# Ranking antibody variants against ribosomal protein eS6

The target is small ribosomal subunit protein eS6 from Euryarchaeota: MTKIKLVISDKNTGRAYQIDTENVFLGLEIGKEFDGSKIGLKGYKLRVTGGSNKDGTPMRADLPGGDKKKVLFRKNGVGYKQKRKGERKRKMVCGRRVTGDTVQLNTVISQYGNIDIEEAVGKLKTE

The starting antibody Fv, with its heavy chain (HC) and light chain (LC) each numbered sequentially: VH: QITLKESGPTLVKPTQTLTLTCTFSGFSMDDADTIISWIRQPPGKALEWLALINADDGTLNNPSLKSRLTVTKDTSKNQVVLTMTNMDPVDTATYYCARLNRGLGLAYWGQGTLVTVSS VL: DIQMTQSPSSLSTSVGDRVTITCRASQGIHNKLAWYQQKPGKAPKLLIYEASSLQSGVASRFSGSGSGTDFTFTISSLQPEDVATYFCQQVLGNRWTFGQGTKLEIK

Folding the sequences together gives this model.
Amino acid sequence: MTKIKLVISDKNTGRAYQIDTENVFLGLEIGKEFDGSKIGLKGYKLRVTGGSNKDGTPMRADLPGGDKKKVLFRKNGVGYKQKRKGERKRKMVCGRRVTGDTVQLNTVISQYGNIDIEEAVGKLKTE
Amino acid sequence: QITLKESGPTLVKPTQTLTLTCTFSGFSMDDADTIISWIRQPPGKALEWLALINADDGTLNNPSLKSRLTVTKDTSKNQVVLTMTNMDPVDTATYYCARLNRGLGLAYWGQGTLVTVSS
Amino acid sequence: DIQMTQSPSSLSTSVGDRVTITCRASQGIHNKLAWYQQKPGKAPKLLIYEASSLQSGVASRFSGSGSGTDFTFTISSLQPEDVATYFCQQVLGNRWTFGQGTKLEIK
Repeated sequence: MTKIKLVISDKNTGRAYQIDTENVFLGLEIGKEFDGSKIGLKGYKLRVTGGSNKDGTPMRADLPGGDKKKVLFRKNGVGYKQKRKGERKRKMVCGRRVTGDTVQLNTVISQYGNIDIEEAVGKLKTE
Repeated sequence: QITLKESGPTLVKPTQTLTLTCTFSGFSMDDADTIISWIRQPPGKALEWLALINADDGTLNNPSLKSRLTVTKDTSKNQVVLTMTNMDPVDTATYYCARLNRGLGLAYWGQGTLVTVSS
Repeated sequence: DIQMTQSPSSLSTSVGDRVTITCRASQGIHNKLAWYQQKPGKAPKLLIYEASSLQSGVASRFSGSGSGTDFTFTISSLQPEDVATYFCQQVLGNRWTFGQGTKLEIK
């Protein structure tokens, strides 16, 4: 089965949860919402905030599509932290859309379901 | 029983916009894991993947076709629609819609519809 | 783009024979590969997904193996109804591509 690591951040508690699931998120972009029932979280909605592919290449919201590109960084950004002021580097990033190469998807809860998130995620892991 | 069927014009003139409809039954776009894809096959040639749409309106388009493709859905009608602009005789092909399984295999196919692009 | 090259382009063999078709990707695609059967005038039929997983309802004489760049599709004992063209497909990234096909005939 094709697996993707789904990271679920809960802004209300500051906690994050991680589950492995099938990649049912093909074509979603950073910023888009999806129904939590895709992964067994009935009543929840999640918003895509980022992700990465197998090479560790991070998704970047301002790049269309799903292709990898080398981008010149003039300041801190997704996938680049300057080591000193004024440093510039070309780094690989990938576009904002989920593809078959995506292995991690970062999300935040945008709508809460009736069951507490820790309990709901716990049920998914026991099966 | 899962079925899909493509419908639309069989003859299109160059530069016109093609609109094809995939009507399906045995599942719903409300099923959260539903992904529908469009594929074409020129006569005697290899298959070419075109685009997909998921239950949450996520889409991927084949980048070799640039912005010519738009895929939309109507969940209440169990339909997915492909729009392809600026048709050319090289776009003559049988067009299929298909549903992916969870392993990204195209598991269920429509019968296909031949679209001829000719003056 | 990831090019998928199938070998051979055509094959003629006898009922009961073992059939082997290979597919090579121009770069690594892990196990993101599917195999399809297509008969004239018909839509393709999925046989194998994720390189080696058998689709529901597909006969057990069909199998797939490989990872990375080199993949093999096998029919353990050819049956008359297996006359068809066979295609591989890679599903890595956003540029899904198919092989050119292998036409299988019975002598």

Every structure and binding outcome described here comes from computation rather than experiment.

## The third loops of both chains

Is HC L100E a gain-of-affinity swap? No, it is predicted to reduce affinity. In the starting design, this CDR-H3 leucine only grazes target L26. Placing a charge beside that hydrophobic side chain may be costly, but the mutant has no reliable modelled pose to support the idea. The starting design remains the parent sequence, the best so far, on which the next swap is made.

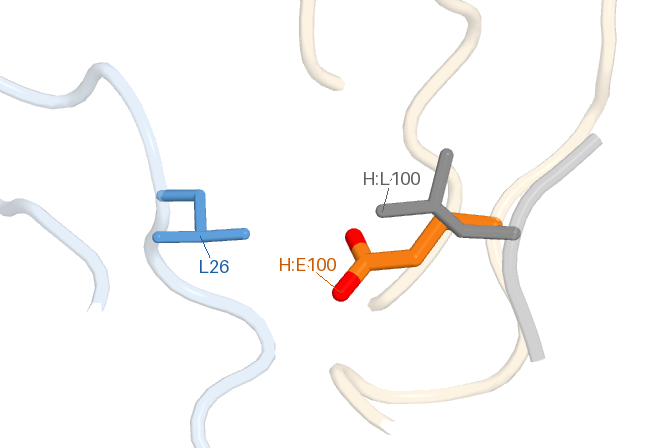
HC L100E is laid onto the parent's pose near target L26, with the old side chain gray, the new one orange and the target blue. The close-ups each come from a single predicted structure, whose polar contacts are dashed; the description keeps to bonds found in a majority of the models.

Can you tell whether LC N94E improves affinity for the target? Yes, predicted affinity improves. The CDR-L3 asparagine rests against target G66 and T99 and hydrogen-bonds to D67. Glutamate instead lies against target G65 and D67, hydrogen-bonds to the backbone of G66, and uses its own backbone to bond with D67.

There are costs: like charges now sit close together, HC L60 loses contact with target T99, and LC G93 loses its backbone hydrogen bond with target G100. The new fit along the target's glycine-containing loop apparently outweighs them. LC E94 joins the parent sequence.

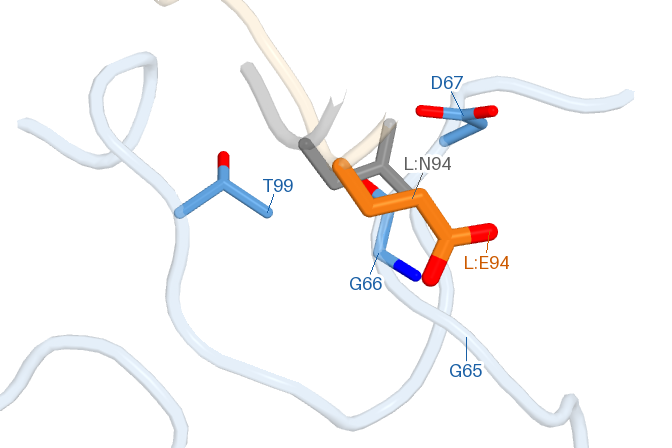
LC N94E is shown with target G65, G66, D67 and T99.

Could HC L106F weaken the interaction? Yes, it is expected to weaken it greatly. This CDR-H3 leucine has no consistent contact with the target, and the mutant cannot be placed with confidence, so the contacts do not explain the loss. One possibility is that the larger ring disturbs the antibody's own packing beneath the loop. The leucine stays.

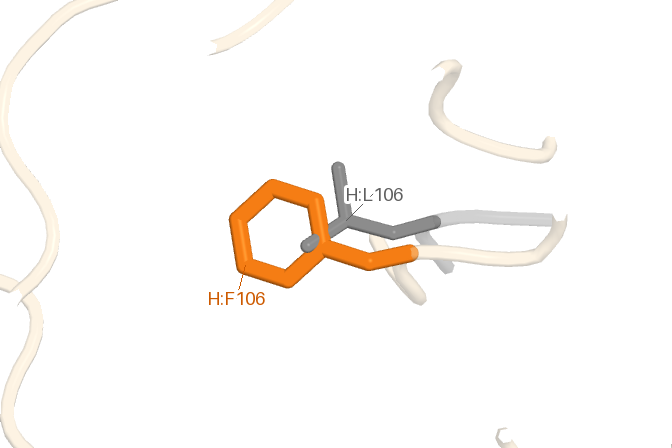
HC L106F is shown with no target residue close enough to draw.

## The heavy chain loops along the target surface

Would HC L60F tighten or loosen the grip on the target? The prediction is a much looser grip. The CDR-H2 leucine nestles against target L26, G27 and R97, spanning two stretches of loop. Phenylalanine is also hydrophobic, but its broad, rigid ring may not fit a space that suits leucine. That remains a guess because the mutant's pose is uncertain. The swap is dropped.

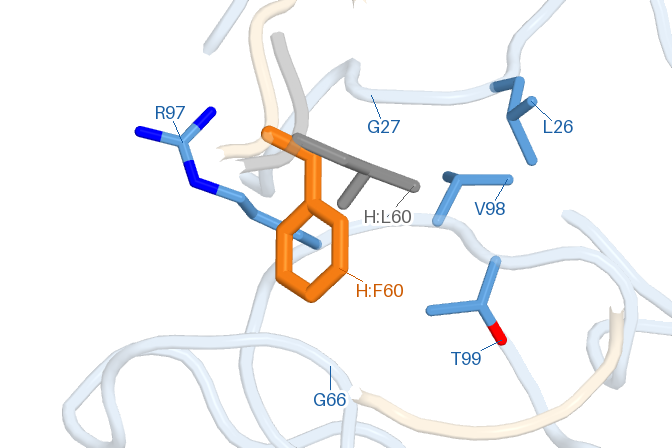
HC L60F is laid onto the parent's pose among target L26, G27, G66, R97, V98 and T99.

Suppose HC A32D were present: would the antibody become a poorer binder? Yes, it is modelled as a poorer one. The CDR-H1 alanine touches target K38 and hydrogen-bonds to it through the backbone. Aspartate keeps both contacts and adds a hydrogen bond to target S37, but HC D56 stops packing against K38. The added bond may not repay that loss and the cost of stripping water from a carboxylate. The parent sequence keeps alanine.

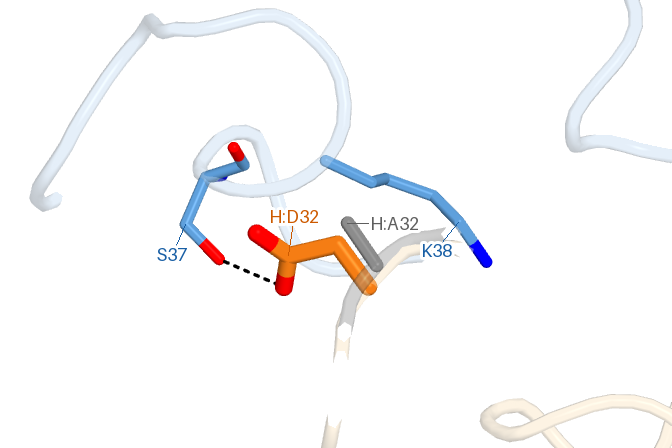
HC A32D is shown beside target S37 and K38.

Would you expect HC L60H to destabilise the complex? Yes, the computed complex is far less stable. Leucine's contacts with target L26, G27 and R97 are again at stake, and no dependable pose emerges for the mutant. Histidine is smaller and more polar than phenylalanine, yet both rings fare badly, which suggests that leucine's branched aliphatic shape matters. Leucine is retained.

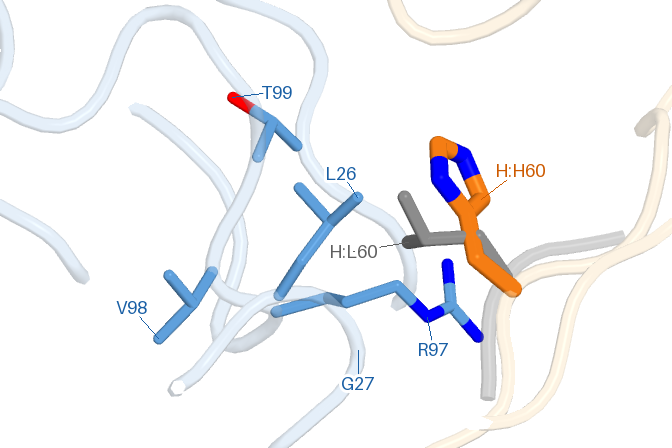
HC L60H is shown with target L26, G27, R97, V98 and T99.

Does HC L104V bring a gain in affinity? No, predicted affinity falls sharply. In the current parent sequence, this CDR-H3 leucine only brushes target L26 and G100. Valine is shorter and branches next to the backbone, so it might lose that reach or alter the loop's shape. The mutant's placement is too uncertain to tell, and the swap is set aside.

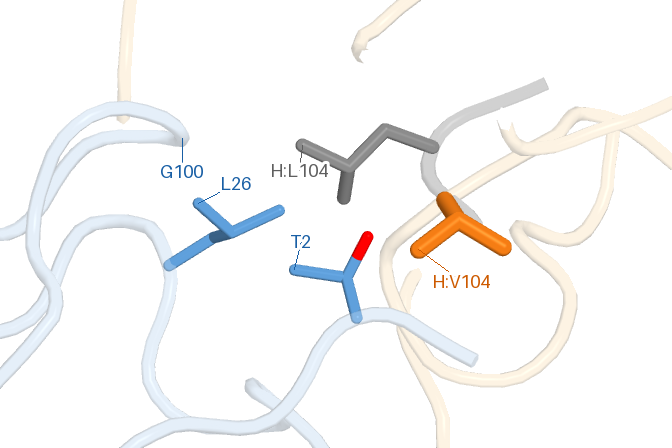
HC L104V is shown with target T2, L26 and G100.

Can you say whether HC D56F improves affinity? Yes, computed affinity improves greatly. The CDR-H2 aspartate seems well employed: it touches target F34 and K38, hydrogen-bonds to the backbone of D35 and forms a salt bridge with K38. Phenylalanine gives up those polar bonds and settles against target V24, F25, L28, F34, K38 and I39.

Covering this largely hydrophobic patch is probably worth more than the bonds surrendered. The neighbours also adjust. HC D30 now makes a salt bridge with target K38 and HC N54 gains a hydrogen bond to the backbone of target V24, although HC A32 loses its backbone bond to K38. HC F56 is carried forward alongside LC E94.

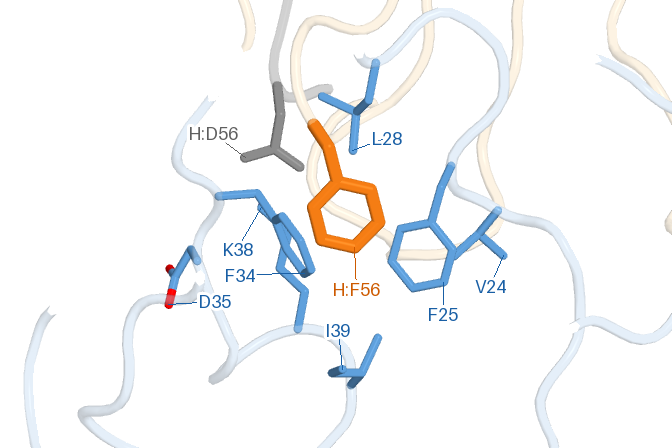
HC D56F is shown among target V24, F25, L28, F34, D35, K38 and I39.

## Around target L26 and the amino terminus

Could HC L100R weaken the interaction? Yes, and the predicted loss is large. Where leucine lightly touches target L26, arginine forms a salt bridge with target E22. HC A55 also gains a backbone hydrogen bond to target K38. However, HC R102 stops packing against target E22, and HC K73 comes close to the like charge of target K38.

Since both glutamate and arginine do worse at HC 100, the position probably needs an uncharged side chain to support the loop, even when a salt bridge is available. The parent sequence is unchanged.

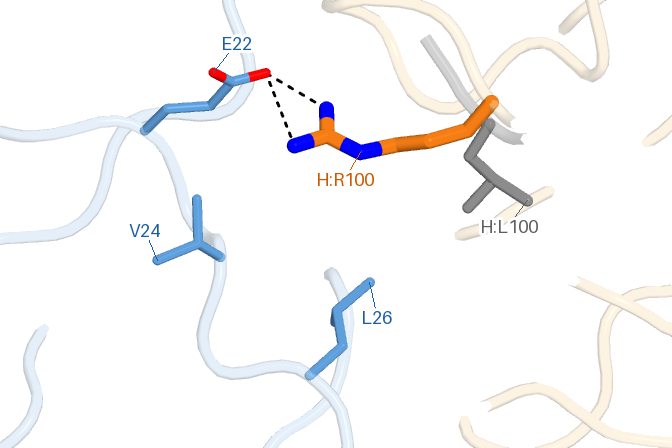
HC L100R is shown with target E22, V24 and L26.

Would HC G103L tighten or loosen the grip? It loosens the modelled grip considerably. The CDR-H3 glycine scarcely reaches target T2, whereas leucine lies against both M1 and T2, so the contacts alone do not account for the result. Glycine can adopt backbone angles that strain other residues, and the loop may depend on that freedom. Glycine stays.

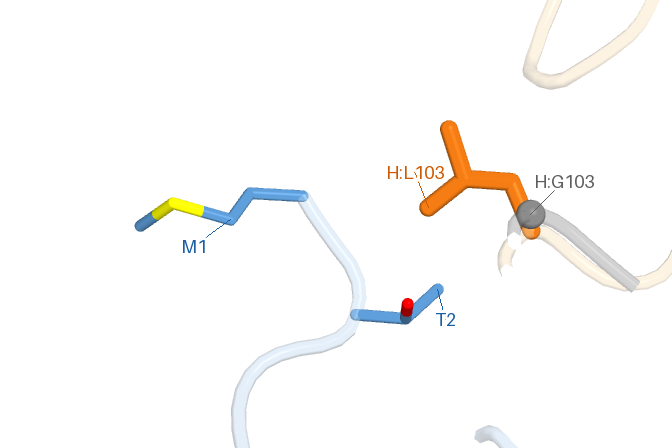
HC G103L is shown beside target M1 and T2.

Suppose the antibody carried LC W96K: would it bind more poorly? Yes, it is predicted to bind far more poorly. The CDR-L3 tryptophan presses against target L26, while lysine finds no lasting contact with the target. A flexible, charged side chain is presumably a poor substitute for a broad ring covering a hydrophobic residue. The swap is not kept.

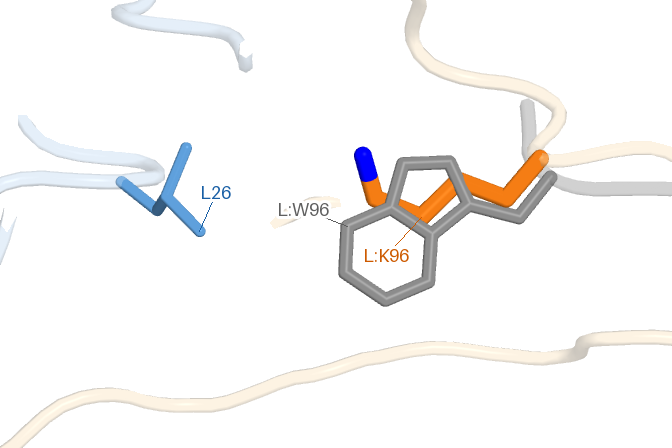
LC W96K is shown with target L26.

Would you expect HC L104Y to destabilise the complex? No, the complex is predicted to be more stable. In this parent sequence, leucine rests against target L26. Tyrosine preserves that contact, extends to target T2, and hydrogen-bonds to both the backbone and side chain of target N23. Taken with the valine mutant, this suggests that the position rewards reach, with a ring for packing and a hydroxyl for the polar groups beyond. HC Y104 enters the parent sequence.

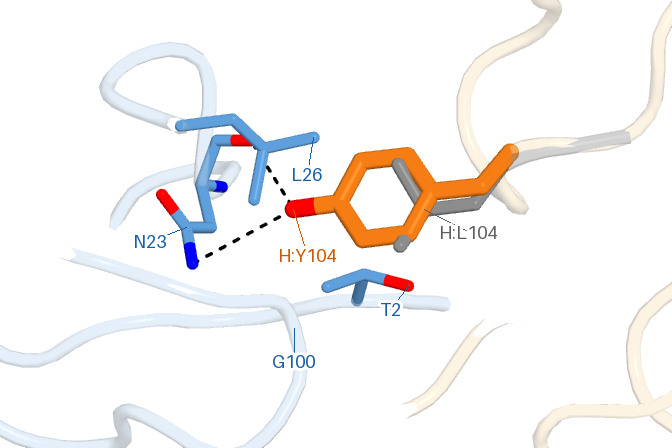
HC L104Y is shown with target T2, N23, L26 and G100.

## Along the target loop from R97 to G100

Is LC K32R a gain-of-affinity swap? No, predicted affinity is about the same. The CDR-L1 lysine hydrogen-bonds to target T2. Arginine instead leans on T2 and bonds to the backbone of target G100, while LC E50 loses a hydrogen bond to T2. The positive charge is conserved, and the gains and losses appear to cancel. The parent sequence keeps lysine.

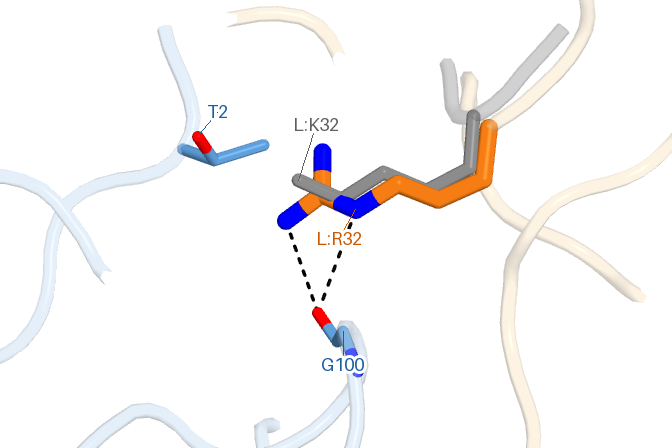
LC K32R is shown with target T2 and G100.

Can you judge whether HC L60K improves affinity? It does not; computed affinity drops steeply. Leucine here contacts target G27 and R97, but lysine retains only R97. Elsewhere, HC A55 gains a backbone hydrogen bond to target K38 as HC D30 loses one, HC K73 approaches the like charge of K38, and LC E94 gains contact with target G66.

A positive charge beside target R97 may be unwelcome. Phenylalanine and histidine also fare badly, though, so the broader inference is that this spot needs both leucine's shape and its nonpolar character. The swap is discarded.

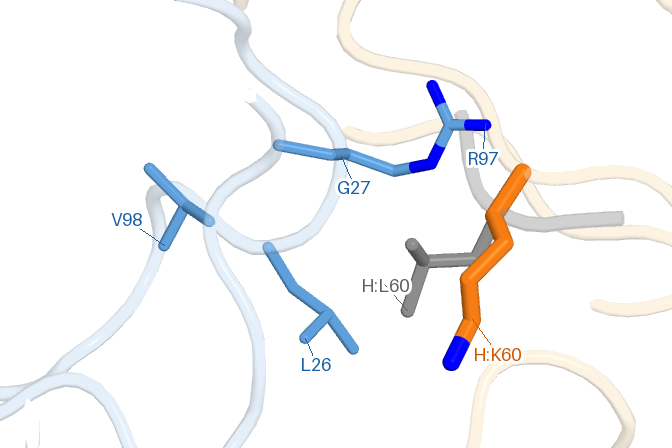
HC L60K is shown with target L26, G27, R97 and V98.

## The whole interface

The best design overall combines LC N94E, HC D56F and HC L104Y. It is predicted to bind far better than the starting design, and its interface is modelled with confidence.

Its sequence is: VH: QITLKESGPTLVKPTQTLTLTCTFSGFSMDDADTIISWIRQPPGKALEWLALINAFDGTLNNPSLKSRLTVTKDTSKNQVVLTMTNMDPVDTATYYCARLNRGYGLAYWGQGTLVTVSS VL: DIQMTQSPSSLSTSVGDRVTITCRASQGIHNKLAWYQQKPGKAPKLLIYEASSLQSGVASRFSGSGSGTDFTFTISSLQPEDVATYFCQQVLGERWTFGQGTKLEIK

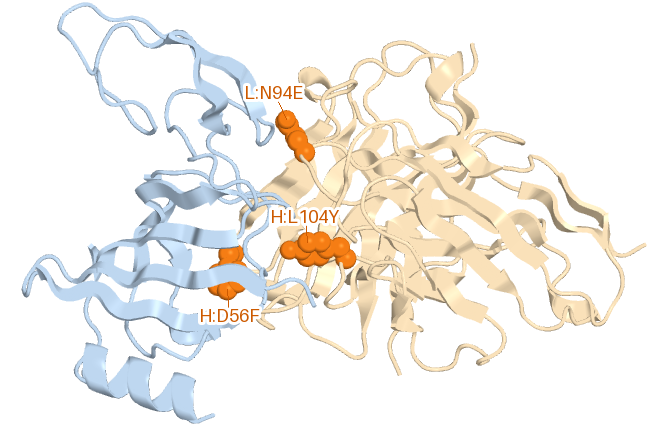
The whole final complex shows the target in pale blue and the antibody in pale orange, with side chains that differ from the start as orange spheres.

The predictions favor a binder that covers the target's hydrophobic surface. Phenylalanine at HC 56 meets target V24, F25, L28 and F34, while HC L52, HC Y104 and LC W96 surround target L26. Tyrosine suits HC 104, where it also bonds to target N23, and leucine is the preferred side chain tried at HC 60, against target G27 and R97.

Around this core, the favored design places polar partners: HC D30 at target K38, HC R102 at target E22, LC E50 at the target's amino terminus and LC E94 along target G65 to D67. Lysine and arginine serve about equally at LC 32.

The predictions disfavor charge at HC 100, aspartate at HC 32, lysine at LC 96, valine at HC 104, and the rings or lysine tried at HC 60. They also argue against enlarging HC G103 or HC L106, which make little or no contact with the target but may keep CDR-H3 in shape.